The target is a STAS/SEC14 domain-containing protein from Cytophagales.

Target sequence: MHHNEDVECIHMKWTGFATSDKYRHGMNTGLEKVKEKKVSRWLADMAEMGVITPNDQKWTNEDWFARLLAAGIRTAAVVMSKDIFNQLAVKKIGEDMTDNSYTMHFFDDLEEAKKWLSAYKIEEKEEEE

Starting minibinder sequence: SLRRMIAERKAYLRRRVRRARSLKALIRVNDEVADFKEFVVRRAEAGGDDDEEDEESADELEALMREVQRMYLELEAAQ

Folding the sequences together gives this model.
Amino acid sequence: MHHNEDVECIHMKWTGFATSDKYRHGMNTGLEKVKEKKVSRWLADMAEMGVITPNDQKWTNEDWFARLLAAGIRTAAVVMSKDIFNQLAVKKIGEDMTDNSYTMHFFDDLEEAKKWLSAYKIEEKEEEE
Amino acid sequence: SLRRMIAERKAYLRRRVRRARSLKALIRVNDEVADFKEFVVRRAEAGGDDDEEDEESADELEALMREVQRMYLELEAAQ
């Protein structure tokens, strides 16, 4: 779990399978870091992430995601898992969202994700006032 | 016994994988295997008398999930 000052984001990296307790603890720790550092950008590195259980997928979508938005995240860059089922699960996060203030983008490569996240300008907020 | 229940569940899940014929079925099977892997891994981490057997079961379930993924990707490509 990292605050990435070069991009001003929370950078979360997953490797392998995590039991539900560890998965949810990590996700909630990320939320606390968002609140502490007051950032709006999230970088999820899932390239080596193991399977996410159906209960954790449901929890992520129905509980955690709303709290992420409430904490101030509006932009997420996701480095795609090699696991197709994890890819499908992540693409469903926020699928029912009617609010257009959140953007999620997927990448095959961490450096591309970082570059996009850095280049995605907060200027849109400033121009809109 | 718990050991027998685990063996029966593994055998059941292998049968479910063999019988899956659609992308939707493969997603369901992946979910079932993932749930059981959670159970087995928690037992192994608890460090009980059966922790080595539980670690072997977790490895077997991981291999099964990778097989389910291969099946999904092959079926998706054929459609």

Nothing here has been measured: every structure and every effect on binding is a computed prediction.

Step 1. Does Q69L strengthen, weaken or preserve binding to the target?

Result: It weakens predicted binding greatly. The binder's Gln69, on helix 3, rests against the target's Asp83 and Ile84 and hydrogen-bonds to the Ile84 backbone. Leucine's side chain cannot make that bond, which may be why the variant has no reliably modelled position on the target. The starting design remains the parent sequence, on which the next substitution is made.

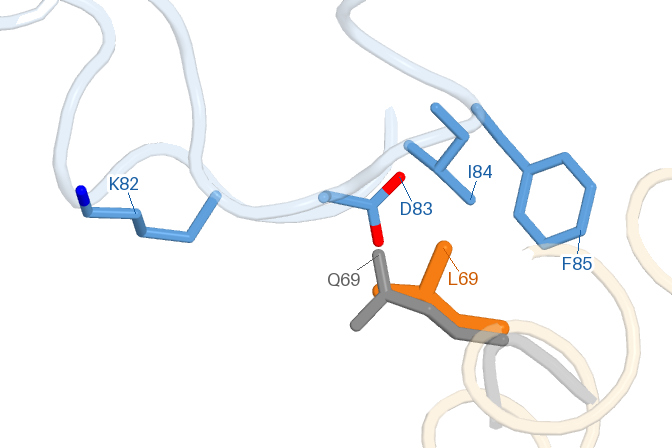
Q69L is overlaid on the parent's pose near target Asp83, Ile84 and Phe85, with the old side chain gray, the new one orange and target residues blue. Each close-up shows one of several predicted models, with close polar atoms joined by dashes; only those that persist from model to model count as bonds in the text.

Step 2. Does E38G improve binding?

Result: No, it is predicted to make binding worse. The binder's Glu38, on helix 2, contacts target Thr19 and Ser20 and hydrogen-bonds to the Ser20 backbone. Glycine gives up these contacts and only grazes target Phe17, although binder Gln69 gains a contact with target Phe85. The lost bond and glycine's tendency to loosen helices are both plausible costs. The substitution is dropped.

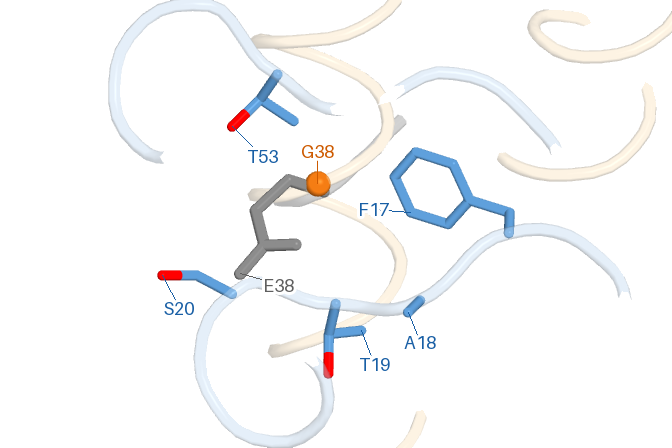
E38G is shown with target Phe17, Thr19 and Ser20.

Step 3. Can you tell whether I27M/K37N compromises binding?

Result: Yes, predicted binding is compromised. On binder helix 2, Ile27 touches the target's Phe85 and Leu88, whereas methionine keeps only Phe85. Asparagine at 37 retains lysine's contact with target Phe17, which binder Glu38 now touches too. Reduced hydrophobic packing may contribute, but the two substitutions cannot be judged separately. Neither is kept.

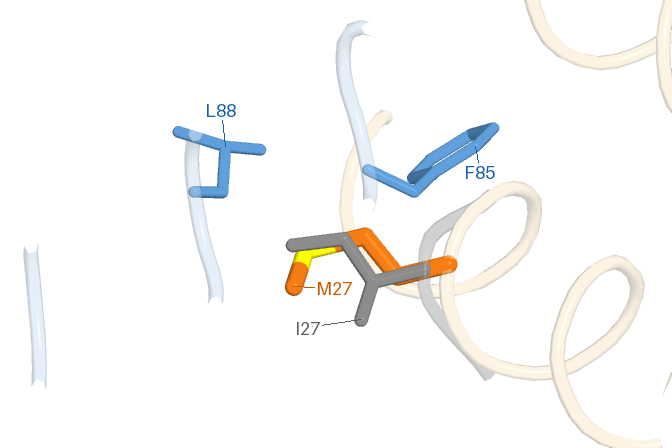
I27M is shown with target Phe85 and Leu88.

Step 4. Is the interaction likely to be reinforced by E38D?

Result: Yes, it is predicted to be reinforced. Aspartate keeps glutamate's charge on a side chain one carbon shorter. It preserves the hydrogen bond to the target's Ser20 backbone, while its packing shifts from target Thr19 and Ser20 to Phe17. Read alongside the glycine result, this suggests that the bond matters and that a shorter, less flexible side chain makes it at lower cost. E38D joins the parent sequence.

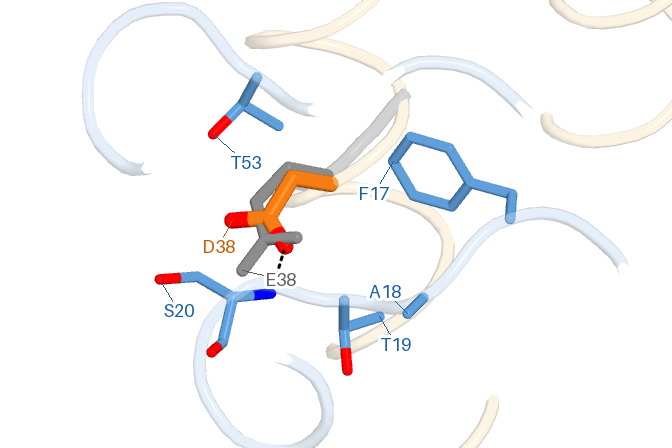
E38D is shown with target Phe17, Thr19 and Ser20.

Step 5. What is your best estimate for D31I: stronger, weaker or unchanged binding?

Result: Much weaker, by this prediction. The binder's Asp31, on helix 2, lies against target Pro54. Isoleucine might seem a natural partner for the nonpolar proline ring, yet no dependable complex emerges. The original contact does not explain so large a loss. Asp31 stays in the binder.

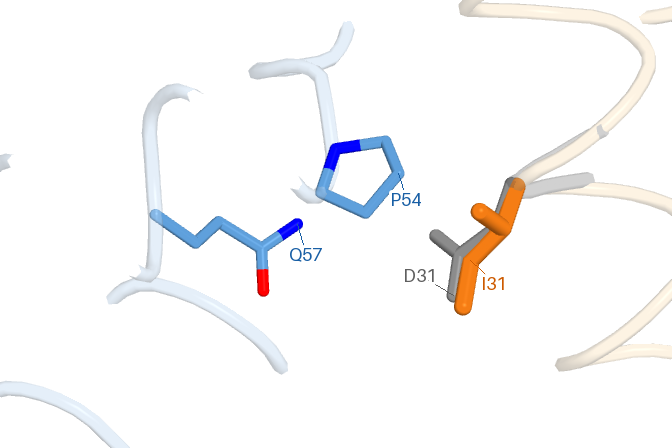
D31I is overlaid on the parent's pose beside target Pro54 and Gln57.

Step 6. Does Q69L improve binding with E38D in place?

Result: No, it again makes predicted binding far worse. In this parent sequence, Gln69 touches target Asp83, Ile84 and Phe85 and still bonds to the Ile84 backbone. With leucine, the binder's placement is uncertain. The same loss in both backgrounds supports a role for glutamine's polar amide, and glutamine is retained.

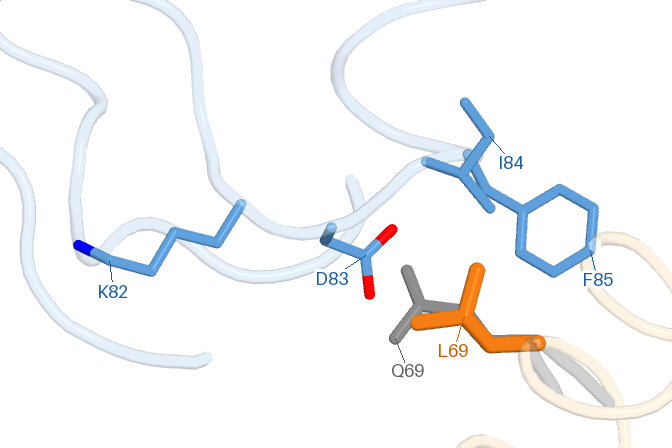
Q69L is superimposed on the parent's pose near target Asp83, Ile84 and Phe85.

Step 7. Does E45T compromise binding?

Result: Yes, predicted binding is severely compromised. Glu45, on binder helix 2, forms a salt bridge with the target's Lys22. Threonine is shorter and uncharged and makes no lasting contact with the target. Farther away, binder Ile27 also loses touch with target Leu88. The charge pair probably helps hold the helix in position, and the parent sequence keeps it.

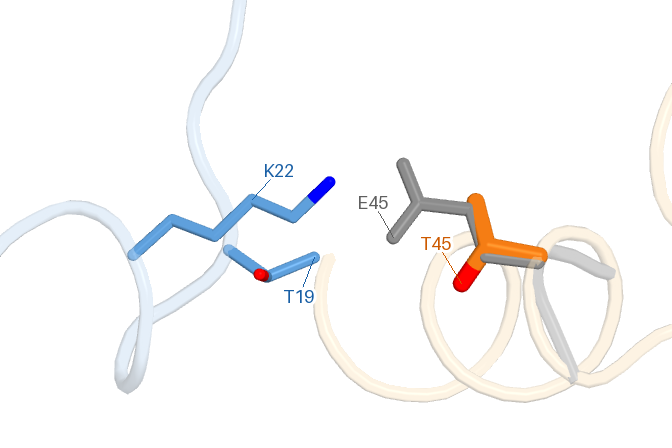
E45T is shown with target Thr19 and Lys22.

Step 8. Is I27L/V68T likely to reinforce the interaction?

Result: No, it is predicted to undermine it badly. The binder's Ile27 and Val68 meet target Phe85 from helices 2 and 3, with Ile27 also reaching target Leu88. Leucine changes the branching at one site, and threonine adds a hydroxyl at the other. Either could disturb this hydrophobic cluster, but the modelled complex is too uncertain to show how. Both are discarded.

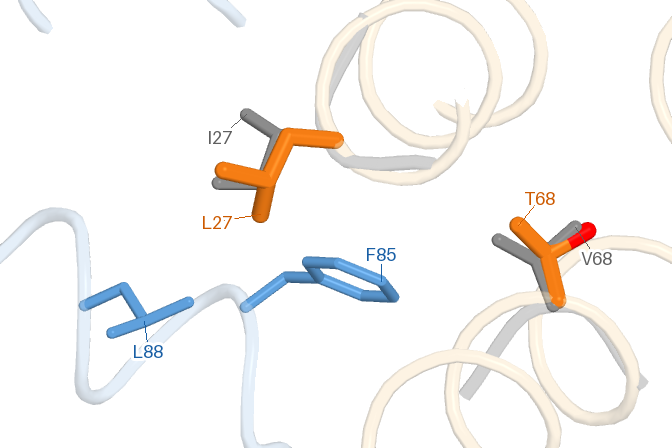
I27L/V68T is overlaid on the parent's pose beside target Phe85 and Leu88.

Step 9. Would you expect N30D to strengthen, weaken or preserve binding?

Result: It weakens binding sharply, by this computation. Asn30, on binder helix 2, sits against target Phe85, and the aspartate variant finds no convincing fit. Since the two side chains have nearly the same shape, the likely trouble is a negative charge beside the aromatic ring, or the loss of the amide. The parent sequence is unchanged.

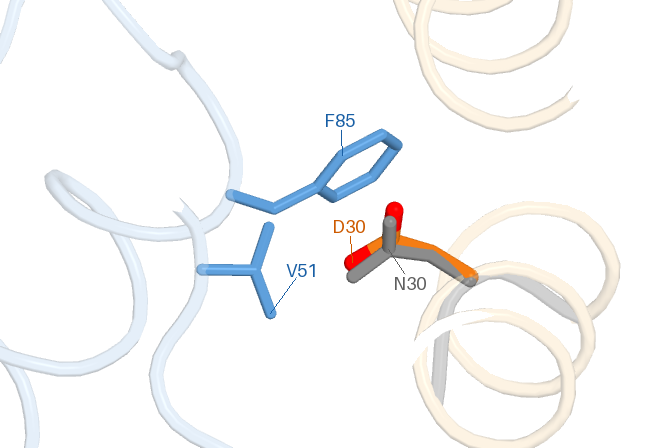
N30D is overlaid on the parent's pose near target Val51 and Phe85.

Step 10. Does Q69D/Y72L improve binding?

Result: No, predicted binding is far worse. Tyr72, on binder helix 3, spans the target's Ile84, Phe85 and Leu88, while binder Gln69 bonds to the Ile84 backbone. Leucine offers less surface than tyrosine, and aspartate is shorter than glutamine and charged. Either change might account for the lack of a well-defined complex, and neither is carried forward.

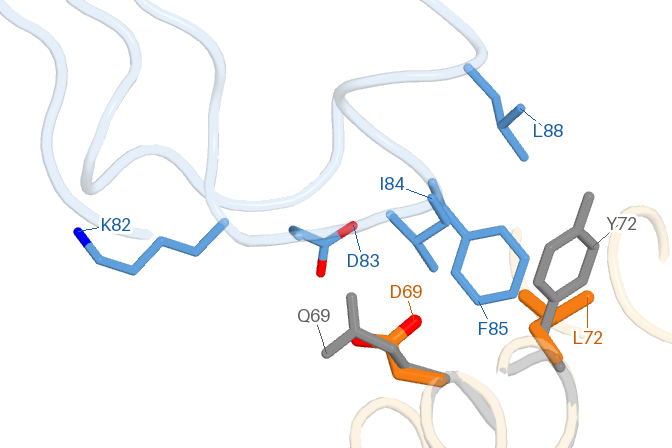
Q69D/Y72L is superimposed on the parent's pose with target Asp83, Ile84, Phe85 and Leu88.

Step 11. Can you tell whether K37E/L73F compromises binding?

Result: Yes, heavily, according to the prediction. Binder Lys37 lies against target Phe17, and Leu73, on binder helix 3, against target Ile84. The pair reverses a charge beside an aromatic ring and adds bulk at a hydrophobic contact. Both are possible costs, but the variant's contacts cannot be assigned with confidence. It is set aside.

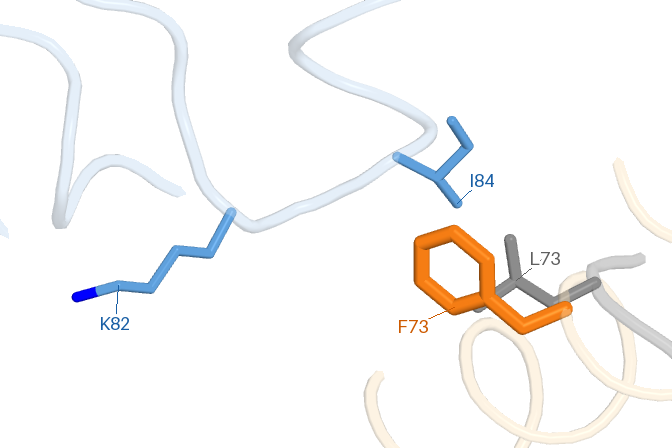
L73F is shown with target Lys82 and Ile84.

Step 12. Is the interaction likely to be reinforced by N30Q/Y72M?

Result: No, it is expected to be greatly undermined. The binder's Asn30 and Tyr72 both touch target Phe85. Glutamine lengthens the first, and methionine replaces the broad ring of the second with a flexible chain. No trustworthy bound arrangement results, perhaps because the fit around Phe85 depends on shape, though the share of each substitution is unknown. The parent sequence stands.

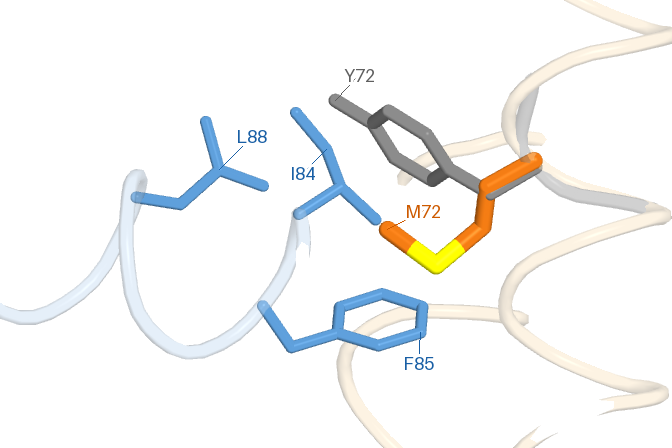
Y72M is overlaid on the parent's pose beside target Ile84, Phe85 and Leu88.

Step 13. Does L73G strengthen, weaken or preserve binding?

Result: It weakens predicted binding by a wide margin. The binder's Leu73 contacts target Ile84, whereas glycine maintains no contact with the target. This single substitution suggests that covering Ile84 is valuable, although glycine may also destabilize helix 3. Leucine is retained.

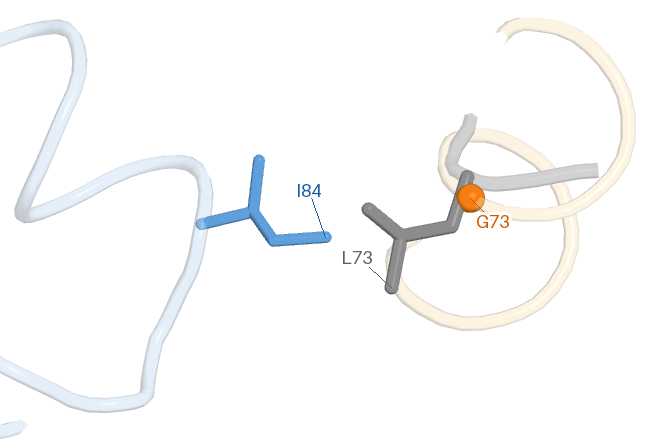
L73G is shown with target Ile84.

Step 14. Does N30Y/L73V improve binding?

Result: No, it makes computed binding much worse. Tyrosine puts a large ring where the binder's compact Asn30 meets target Phe85, and valine shortens the side chain facing target Ile84. Crowding at one site or a gap at the other could be responsible, but how this variant would sit on the target is unresolved. Neither substitution is kept.

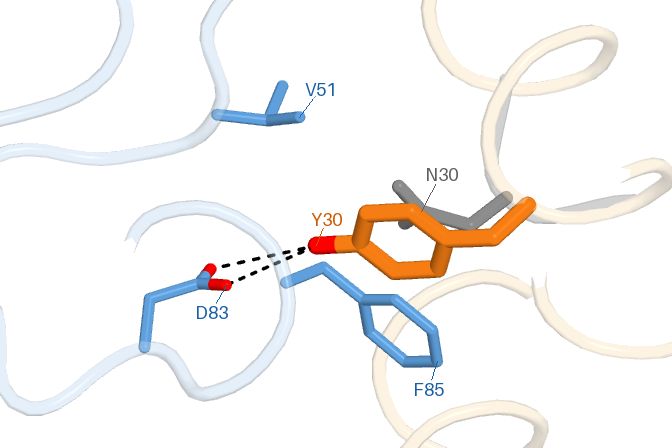
N30Y is shown with target Val51, Asp83 and Phe85.

Step 15. Does D35M/K37L compromise binding?

Result: It doesn't; it is predicted to strengthen it. On binder helix 2, Asp35 touches only target Pro54, whereas methionine extends across Thr53, Pro54 and Asn55. Leucine at 37 keeps the contact with target Phe17 without lysine's charge. Broader packing and a more nonpolar partner for the ring could both help, so the credit belongs to the pair. Both join E38D in the parent sequence.

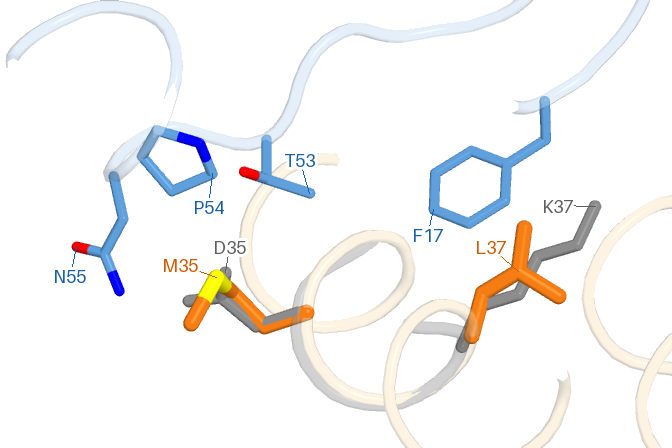
D35M/K37L is shown with target Phe17, Thr53, Pro54 and Asn55.

Step 16. Is D31F/E45A likely to reinforce the interaction?

Result: No, the modelled interaction is strongly undermined. Phenylalanine at binder position 31 keeps aspartate's contact with target Pro54 and adds Val51. Alanine at 45 gives up the salt bridge to target Lys22 and has no stable contact in its place. The loss echoes E45T, but D31I is also damaging alone, so either position may contribute. The pair is dropped.

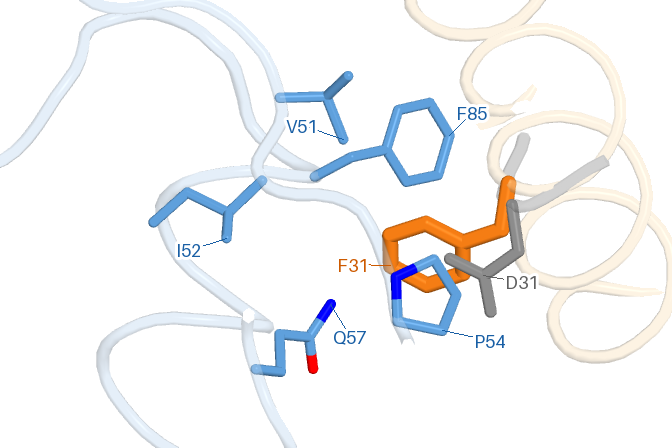
D31F is shown with target Val51, Pro54 and Gln57.

Step 17. What is your best estimate for Q69P/Y72R: stronger, weaker or unchanged binding?

Result: Far weaker, by this prediction. Proline removes the binder amide that bonds to the target's Ile84 backbone, and it may distort helix 3. Arginine brings a charge to where tyrosine covers target Ile84, Phe85 and Leu88. Either could explain why the variant cannot be placed reliably. The parent sequence is unchanged.

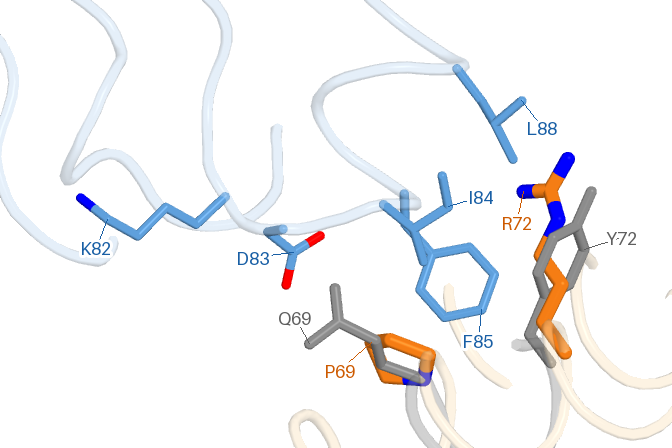
Q69P/Y72R is overlaid on the parent's pose with target Asp83, Ile84, Phe85 and Leu88.

The best design carries D35M/K37L/E38D. It is predicted to bind far better than the starting design, and its interface is modelled with confidence.

Final sequence: SLRRMIAERKAYLRRRVRRARSLKALIRVNDEVAMFLDFVVRRAEAGGDDDEEDEESADELEALMREVQRMYLELEAAQ

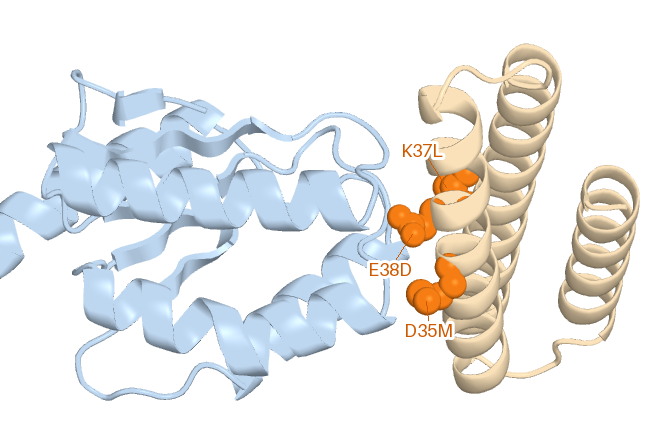
The whole final complex shows the target in pale blue and the binder in pale orange, with the D35M/K37L/E38D side chains as orange spheres.

Against this target, the predictions favor close-fitting hydrophobic contacts supported by specific polar ones. The target's Ile84, Phe85 and Leu88 form a patch that the binder covers with aliphatic Ile27, Val68 and Leu73, aromatic Tyr72 and small, neutral Asn30. Every variant that alters these binder positions fares worse, although many are tested only in pairs.

The favored polar residues on the binder are Gln69, whose amide bonds to the target's Ile84 backbone, Glu45, which pairs with target Lys22, and an acid at 38 for the target's Ser20 backbone, where aspartate outperforms glutamate. The predictions also favor, as a pair, a long nonpolar methionine at 35 across target Thr53 to Asn55 and a leucine at 37 against target Phe17. Binder Ala34 and Met65 meet target Val51, and binder Val41 and Arg42 meet target Thr19, but their preferences are untested.

The predictions argue against removing those hydrogen bonds or the salt bridge, placing glycine at binder position 38 or 73, or putting a negative charge at 30. They also caution against adding hydrophobic bulk indiscriminately: at binder position 31, the original aspartate is strongly favored over isoleucine.